Designing an antibody against Escherichia coli YghG

A tyrosine stands out on one helix of the Escherichia coli lipoprotein YghG, offering both an aromatic ring and a hydroxyl group. The site around it mixes nonpolar side chains with asparagines, glutamines and a few charged residues.

The target sequence: CASHNENASLLAKKQAQNISQNLPIKSAGYTLVLAQSSGTTVKMTIISEAGTQTTQTPDAFLTSYQRQMCADPTVKLMITEGINYSITINDTRTGNQYQRKLDRTTCGIVKA

The starting antibody Fv: VH: EVQLVESGGGLVQPGRSLRLSCTASGFDLEFRSIDWVRQAPGKGLEWVAEIRTKVYGFHTEYAESVKGRFTISRDDSKSIVYLQMNSLRTEDTALYYCTRDRSVFGPFSSGGTFVVWGKGTTVTVSS VL: DIQMTQSPSSVSASVGDRVTITCRASQSISDDLNWYQQKPGKAPKLLIYKANNLQSGVPSRFSGSGSGTDFTLTISSLQPEDFASYFCQQHYSSTVTFGGGTKVEME

Predicted structure:
């Protein structure tokens, strides 16, 4: 049988491919433009396009996104299987980058 | 390369049954909700049914016009979604599309936004 | 079910015209409103999602506006390929509904 880490890496790749088929997609002035896998991590890249059209700062947006993702049954299952998510916002106006990692700890998923 | 292919349409008499299939390729069906949308000849679009994924308990929703007569189901191992249509009526005559929404998690989620469509399969209910 | 009333049912227009199509929901649907284009013999094509977001690959002459109950699709300068039927669709409710459609036809 494949190891737990090898299974999680395969799932991360499948999840990234699945998300990529929906991109790009916009919400509240933010655009999810890329989803890739690296090992057991699903890396998601968001850009902020217009400062006057965003209703939330990048940190506030990431906090909301984290909350909603952590509540999603599919995301919970993936994290339980050993996947984590790395979400990055590249703010094109300032050049600043904001990042969150979603895993058992940051999503509050108890049960080792 | 993402595709949805409908099959199983045909001519049937009122009161009879028919089962449609939607075969998915180019993506993992187990991670996607699938809907059926129909269009009567020369008419507009009518949403018919939705089936969600296993992690959502395979939750289903139906349009009022088909509730109790139609059943949507899925076999993820075969990458197929089914629409069982019982007690068919002449007003069920339509081209039936299966479709996949564009939903992604969290703030980008927009379930019920249909991006991938099949070519459809025709159901004609007449005596 | 949330009823979607779309108007007009048809419009005759010329290339270069500004065309406006409206959609009214029977209750507030926030911004959970999509617009589709459909040409004869083809499946619908998503144009606008979440009331005012342009789907990738859709020309910028298409725009959407509105929230709550009243929504508008605008084609700023009609092109020959834009003669088609257009449908609004809400996804606020767990039961999806479409508008009745608007046929945009030449002259």
């Amino acid at each position: 049988c494949a190891s737990h880490n090898e299974n999680a890496s395969l799932l991360a790749k499948k999840q990234a491919q699945n998300i990529s088929q929906n991109l790009p997609i916009k919400s509240a002035g933010y655009t999810l433009v890329l989803a890739q896998s690296s090992g057991t991590t699903v890396k998601m890249t968001i850009i902020s396009e217009a400062g006057t059209q965003t209703t939330q700062t990048p940190d506030a947006f990431l906090t909301s996104y984290q909350r909603q993702m952590c509540a999603d049954p599919t995301v919970k299952l993936m994290i339980t299987e050993g996947i984590n998510y790395s979400i990055t916002i590249n703010d094109t106006r300032t050049g600043n980058q904001y990042q969150r990692k979603l895993d058992r700890t940051t999503c509050g998923i108890v049960k080792a | 390369e993402v595709q949805l292919v409908e099959s199983g349409g045909g001519l049937v008499q009122p009161g009879r049954s028919l089962r449609l299939s939607c075969t998915a390729s180019g993506f993992d069906l187990e991670f996607r909700s699938i809907d059926w949308v129909r269009q009567a000849p020369g008419k507009g679009l009518e949403w018919v049914a939705e089936i969600r994924t296993k992690v959502y308990g395979f939750h289903t929703e139906y349009a009022e016009s088909v509730k109790g007569r139609f059943t949507i189901s899925r076999d993820d191992s075969k990458s197929i979604v089914y629409l069982q249509m019982n007690s068919l009526r002449t007003e069920d005559t339509a081209l039936y599309y299966c479709t996949r929404d564009r939903s992604v998690f969290g703030p980008f989620s927009s379930g019920g936004t249909f991006v991938v469509w099949g070519k459809g399969t025709t159901v004609t209910v007449s005596s | 079910d949330i009823q979607m009333t779309q108007s007009p049912s048809s419009v005759s227009a010329s290339v270069g015209d500004r065309v406006t199509i409206t959609c009214r929901a029977s209750q507030s649907i926030s911004d959970d409103l999509n617009w589709y284009q459909q040409k004869p013999g083809k499946a619908p094509k998503l144009l606008i999602y979440k009331a005012n977001n342009l789907q990738s690959g859709v020309p910028s002459r298409f725009s959407g506006s509105g929230s709550g109950t009243d929504f508008t699709l605008t084609i700023s300068s009609l092109q020959p390929e834009d003669f088609a039927s257009y449908f609004c669709q809400q996804h606020y409710s767990s039961t999806v509904t479409f508008g009745g459609g608007t046929k945009v036809e030449m002259e």

Every structure here is a prediction, and every binding outcome is inferred from those predictions rather than measured. Numbering is sequential along each chain. Antibody residues are marked heavy or light, and unmarked residues belong to YghG.

At the start, CDR-H3 lays heavy Phe105, heavy Pro107 and heavy Phe108 around that tyrosine, Tyr65. CDR-H1 meets the helix carrying Asn18 and Asn22, CDR-H2 covers Pro73, and the light chain reaches Pro24 through Lys26. This design is the current lead until a mutant improves on it.

Q: What happens with heavy Arg102→Met/heavy Phe105→Val/light Asp32→Tyr, in CDR-H3 and CDR-L1?

A: Computed binding goes up, and this mutant becomes the current lead. Heavy Met102 keeps the arginine's contact with Ile25 and adds Asn22. Heavy Val105 gives up the ring's reach to Gln15, Ile19 and Thr74, but still lies against Met69, Asp72 and Val75, with its backbone hydrogen-bonded to Tyr65. Neighboring heavy Val104 picks up Ile19. Light position 32 has no lasting contact with either side chain. The loop may fit better with these aliphatic residues, but no single mutation can take the credit.

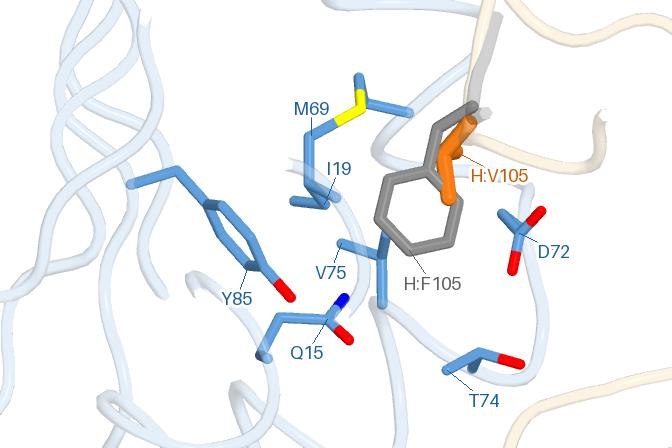
Heavy Phe105→Val, with the old side chain gray, the new one orange, and target residues including Met69, Asp72 and Val75 blue. In every panel, a dashed line is a polar contact in that particular model; the discussion ignores those that don't recur across predictions.

Q: How does heavy Val105→Ser, in CDR-H3, fare?

A: The calculation disfavors it, so valine stays. Serine remains against Met69 and Asp72 and hydrogen-bonds to the latter, but loses Val75 and the backbone bond to Tyr65. Heavy Phe31 also slips off Asn18. A new polar bond apparently does not repay the loss of nonpolar surface in this largely greasy spot.

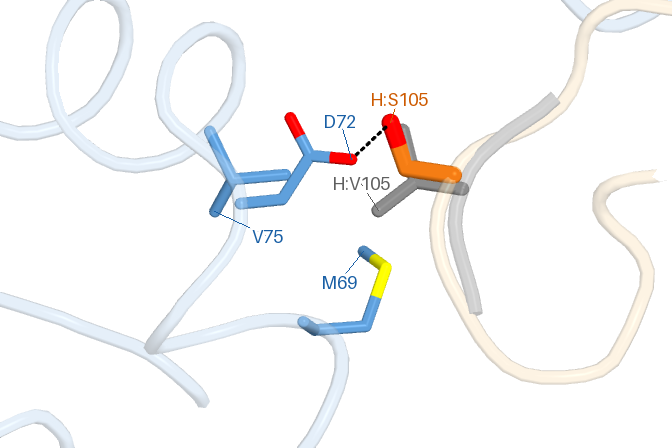
Heavy Val105→Ser beside Met69, Asp72 and Val75.

Q: What follows from heavy Arg32→Tyr/heavy Ser103→Thr/heavy Val105→Tyr, in CDR-H1 and CDR-H3?

A: Computed binding drops sharply, and the current lead stands. Before the change, heavy Arg32 hydrogen-bonds to the side chain and backbone of Asn18, heavy Ser103 grazes Asn22, and heavy Val105 sits against Met69, Asp72 and Val75. The mutant cannot be placed reliably on the target, so its contacts are unknown. Lost arginine bonds or crowding at heavy position 105 could be responsible, but neither is isolated.

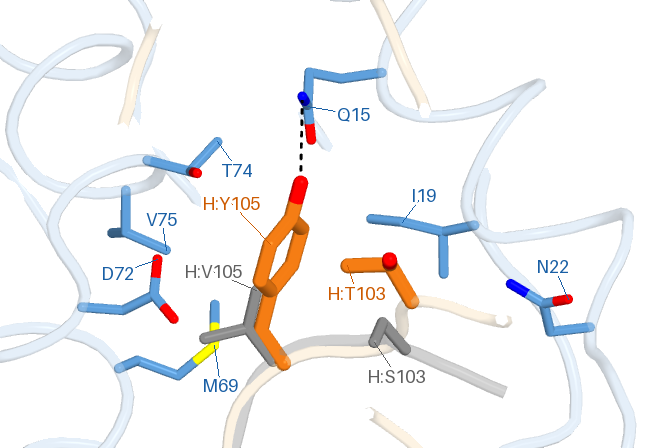
Heavy Ser103→Thr/heavy Val105→Tyr with Asn22, Met69, Asp72 and Val75.

Q: What is the effect of heavy Asp28→Glu, in CDR-H1?

A: Predicted binding is essentially unchanged, and the mutation is not kept. Either acid only brushes Lys14, while heavy Val104 loses Ile19 in the mutant. Lengthening the side chain by one carbon seems to buy nothing at this edge of the site.

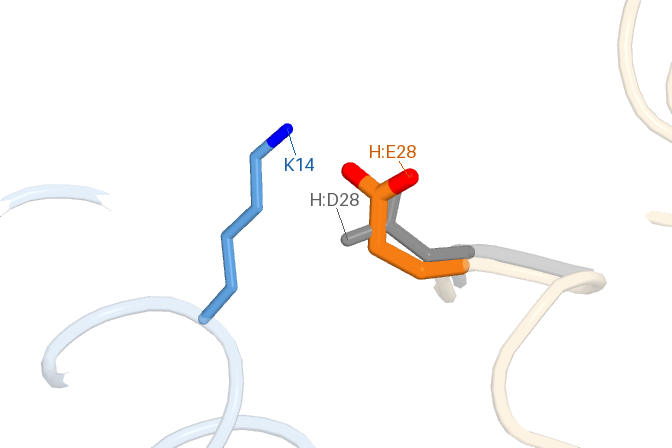
Heavy Asp28→Glu near Lys14.

Q: How does the calculation treat heavy Arg100→Leu, in CDR-H3?

A: It is disfavored, and arginine remains. The arginine hydrogen-bonds to Gln21, whereas leucine makes no stable contact. Heavy Phe27 gains Gln21, heavy Asp28 forms a salt bridge with Lys14, and heavy Ser103 bonds to Asn18. Against that, heavy Arg32 loses its bond to the Asn18 backbone, heavy Val104 leaves Ile19, and heavy Val105 leaves Asp72. The position probably needs a long hydrogen-bond donor to reach the glutamine.

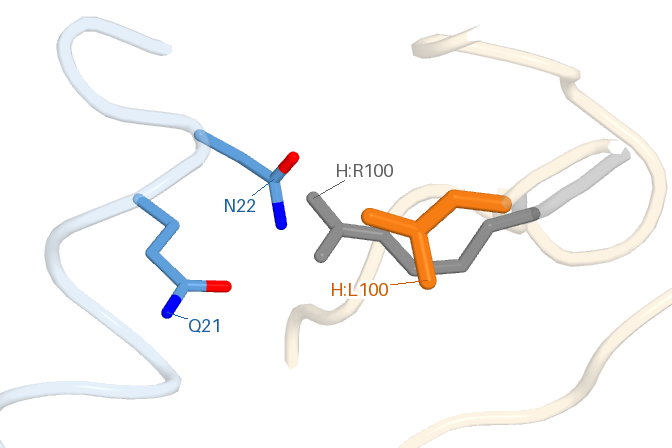
Heavy Arg100→Leu with Gln21 and Asn22.

Q: What does heavy Val105→Leu do in CDR-H3?

A: Computed binding holds about level, so the current lead keeps valine. Leucine retains Met69, Val75 and the backbone bond to Tyr65, and exchanges Asp72 for Ile19, Thr74 and Tyr85. Meanwhile heavy Val55 loses Thr74 and heavy Pro107 loses Phe61. The larger aliphatic side chain fits, but losses elsewhere may cancel its gains.

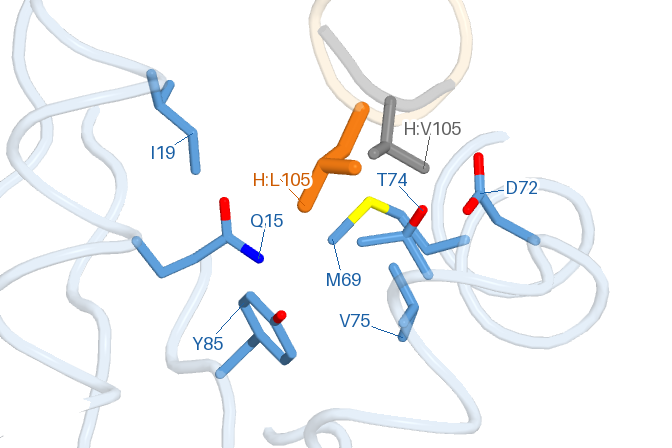
Heavy Val105→Leu among Ile19, Met69, Thr74, Val75 and Tyr85.

Q: What comes of heavy Arg100→Met, in CDR-H3?

A: It is predicted to diminish binding slightly and is set aside. Methionine skims Asn22 and lacks the bond to Gln21. Heavy Phe27, heavy Phe31 and heavy Arg32 gain packing with Gln21, Met78 and Asn18 respectively, but heavy Val104 loses Ile19 and Ile25, and heavy Val105 its bond to Tyr65. Together with the leucine result, this suggests that arginine's polar tip matters.

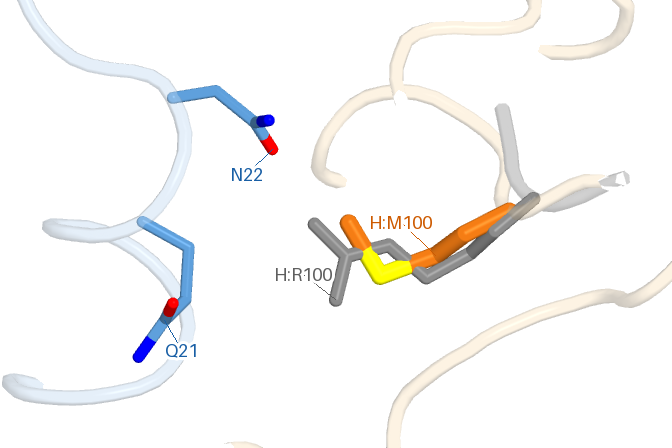
Heavy Arg100→Met with Gln21 and Asn22.

Q: How does heavy Val104→Gly, in CDR-H3, turn out?

A: Computed binding edges up, making this the current lead. Valine rests against Ile19 and Ile25, while glycine only grazes Asn22 and Asp72. Heavy Met102 gains a backbone hydrogen bond to Asn22, although heavy Val105 loses its Tyr65 bond and Asp72 contact, and heavy Pro107 leaves Phe61. Glycine allows backbone angles that valine resists, so a more relaxed loop may narrowly outweigh the lost packing.

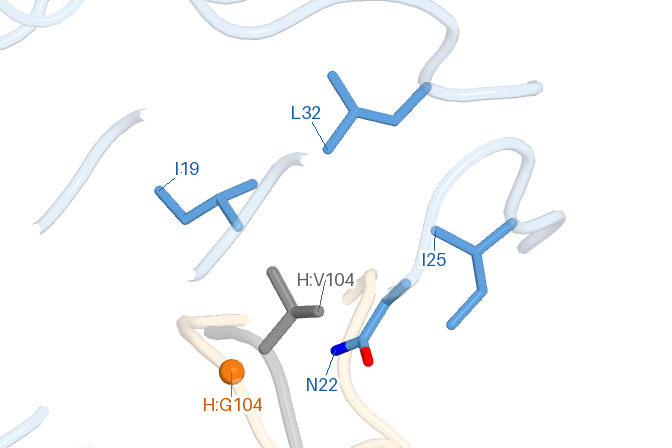
Heavy Val104→Gly with Ile19, Asn22, Ile25 and Leu32.

Q: What happens with heavy Ser33→Trp/heavy Ser109→Asp, in CDR-H1 and CDR-H3?

A: Computed binding goes down, and the pair is not adopted. Heavy position 33 has no lasting contact before or after, and the aspartate loses serine's faint touch on Ile25. Heavy Arg32 trades its bonds to the Asn18 and Asn22 side chains for Gln21, and heavy Met102 loses its backbone bond to Asn22. Heavy Phe31 gains Met78 and the heavy Gly104 backbone bonds to Thr74, but the disturbance around the asparagines may count for more.

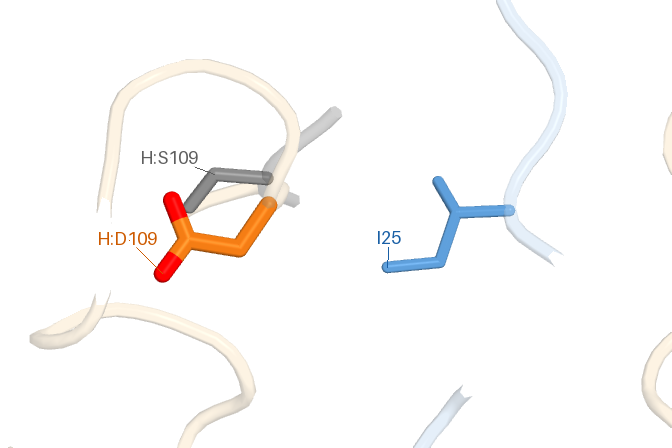
Heavy Ser109→Asp near Ile25.

Q: What happens with heavy Ser33→Trp/heavy Ser103→Gly, in the same loops?

A: The pair is predicted to boost binding, and both mutations enter the current lead. Tryptophan again makes no steady contact, and glycine gives up serine's backbone bond to Asn22. New backbone hydrogen bonds run from heavy Phe31 to Asn18, heavy Gly104 to Thr74, and heavy Val105 to Gln15. Packing is lost between heavy Phe31 and Asn18, and between heavy Val105 and both Met69 and Val75. Adjacent glycines may let the loop settle differently, though this mutant alone cannot separate the two mutations.

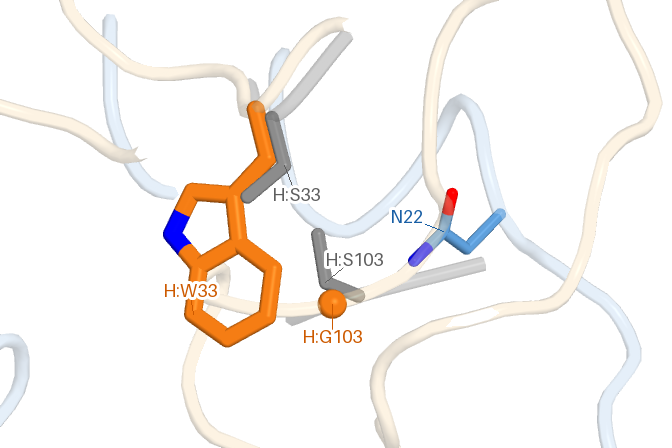
Heavy Ser33→Trp/heavy Ser103→Gly with Asn22.

Q: What is the result of heavy Phe31→Gln/light Tyr49→Glu, in CDR-H1 and the light framework?

A: The calculation strongly disfavors it, and neither mutation is kept. Heavy Phe31 covers Leu11, Lys14 and Met78 and bonds through its backbone to Asn18; glutamine holds none of these. Light Glu49 still meets Ile25 but lacks tyrosine's hydrogen bond to the Lys26 backbone. The antibody shifts on the target, and heavy Arg32 loses its bonds to Asn18 and Asn22. Heavy Val105 regains Asp72, and heavy Pro107 regains Ser27 and Phe61. One or both aromatic residues probably help anchor the orientation.

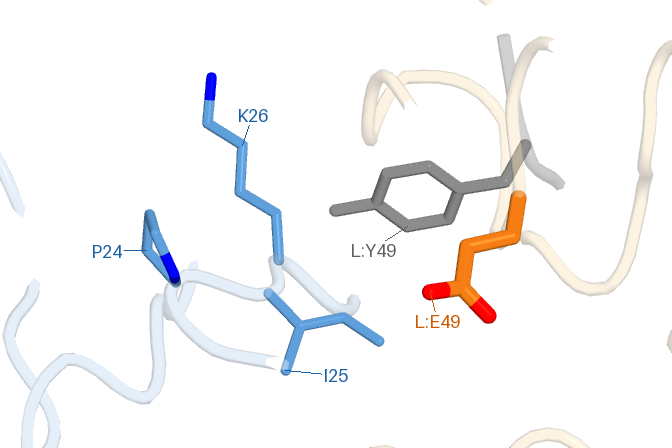
Light Tyr49→Glu beside Pro24, Ile25 and Lys26.

Q: How does heavy Ser109→Asp, in CDR-H3, fare by itself?

A: It is favored by the calculation and joins the current lead. Serine barely reaches Asn22, while aspartate sits near Asp72, where like charges should repel. The contacts do not explain the gain. This design differs from the disfavored heavy Ser33→Trp/heavy Ser109→Asp mutant only by heavy Gly103, so that glycine helps in this setting, perhaps by changing the loop's shape.

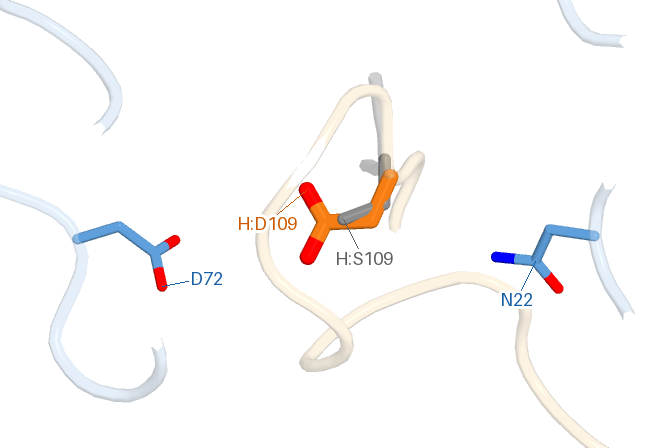
Heavy Ser109→Asp with Asn22 and Asp72.

Q: What follows from heavy Arg32→Thr/heavy Met102→Thr/heavy Asp109→Arg, in CDR-H1 and CDR-H3?

A: Predicted binding falls steeply, leaving the current lead in place. The mutations remove the arginine that bonds to Asn18 and Asn22, shorten the methionine lying across Asn22 and Ile25, and reverse the charge near Asp72. No trustworthy bound arrangement emerges, so new contacts cannot be read. Both mutants that replace heavy Arg32 end this way, which hints at its importance, but each carries other mutations.

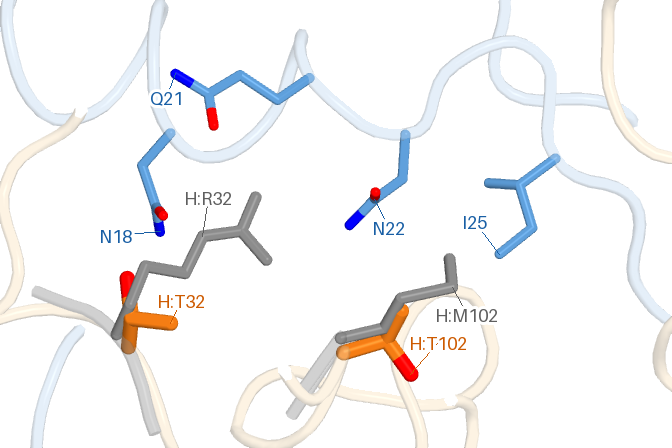
Heavy Arg32→Thr/heavy Met102→Thr with Asn18, Gln21, Asn22 and Ile25.

Q: What does heavy Phe108→Ile do in CDR-H3?

A: Computed binding stays about the same, and phenylalanine is retained. Isoleucine keeps Ile25, Leu32 and Tyr65, including the backbone bond to Tyr65, but not the ring's contacts with Lys26, Ser27, Ile46 and Phe61. Heavy Met102 loses Ile25, heavy Pro107 loses Met69, and heavy Asp109 is no longer close to Asp72. The retained nonpolar contacts may be the ones that matter, or reduced repulsion may offset the losses.

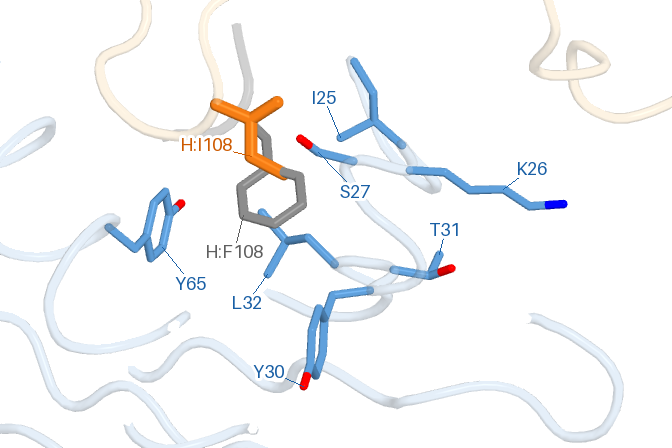
Heavy Phe108→Ile among Ile25, Lys26, Ser27, Leu32 and Tyr65.

The best design overall carries heavy Ser33→Trp/heavy Arg102→Met/heavy Ser103→Gly/heavy Val104→Gly/heavy Phe105→Val/heavy Ser109→Asp/light Asp32→Tyr. Its computed binding is far above that of the start, and its interface is modelled with confidence.

Its sequence: VH: EVQLVESGGGLVQPGRSLRLSCTASGFDLEFRWIDWVRQAPGKGLEWVAEIRTKVYGFHTEYAESVKGRFTISRDDSKSIVYLQMNSLRTEDTALYYCTRDMGGVGPFDSGGTFVVWGKGTTVTVSS VL: DIQMTQSPSSVSASVGDRVTITCRASQSISDYLNWYQQKPGKAPKLLIYKANNLQSGVPSRFSGSGSGTDFTLTISSLQPEDFASYFCQQHYSSTVTFGGGTKVEME

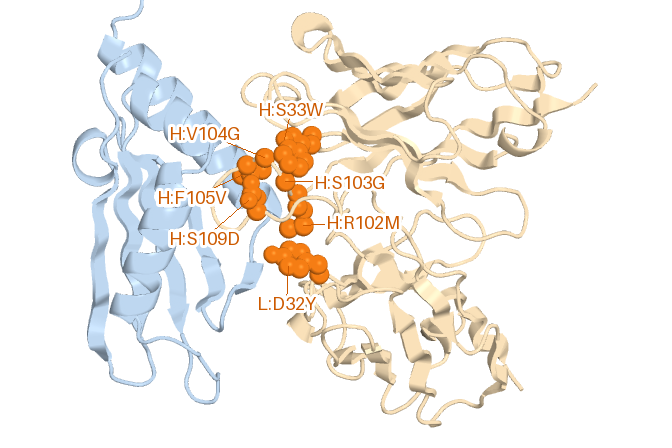
The whole final complex, with YghG pale blue, the antibody pale orange, and side chains that differ from the start as orange spheres.

Against YghG, the predictions favor long hydrogen-bond donors facing Asn18, Gln21 and Asn22, supplied by heavy Arg32 and heavy Arg100. They favor keeping aromatic residues on the flanks, with heavy Phe31 against Leu11, Lys14 and Met78 and light Tyr49 against Ile25 and Lys26, although these are only tested together. Nonpolar CDR-H3 side chains fill the middle: heavy Met102 by Ile25, valine or leucine at heavy position 105, heavy Pro107 by Met69, and phenylalanine or isoleucine at heavy position 108, against Leu32 and Tyr65. Glycines suit heavy positions 103 and 104, and aspartate is favored at heavy position 109 with both in place. The predictions argue against serine at heavy position 105, nonpolar replacements for heavy Arg100, and combinations that disturb the bonds from heavy Arg32 to the target's asparagines.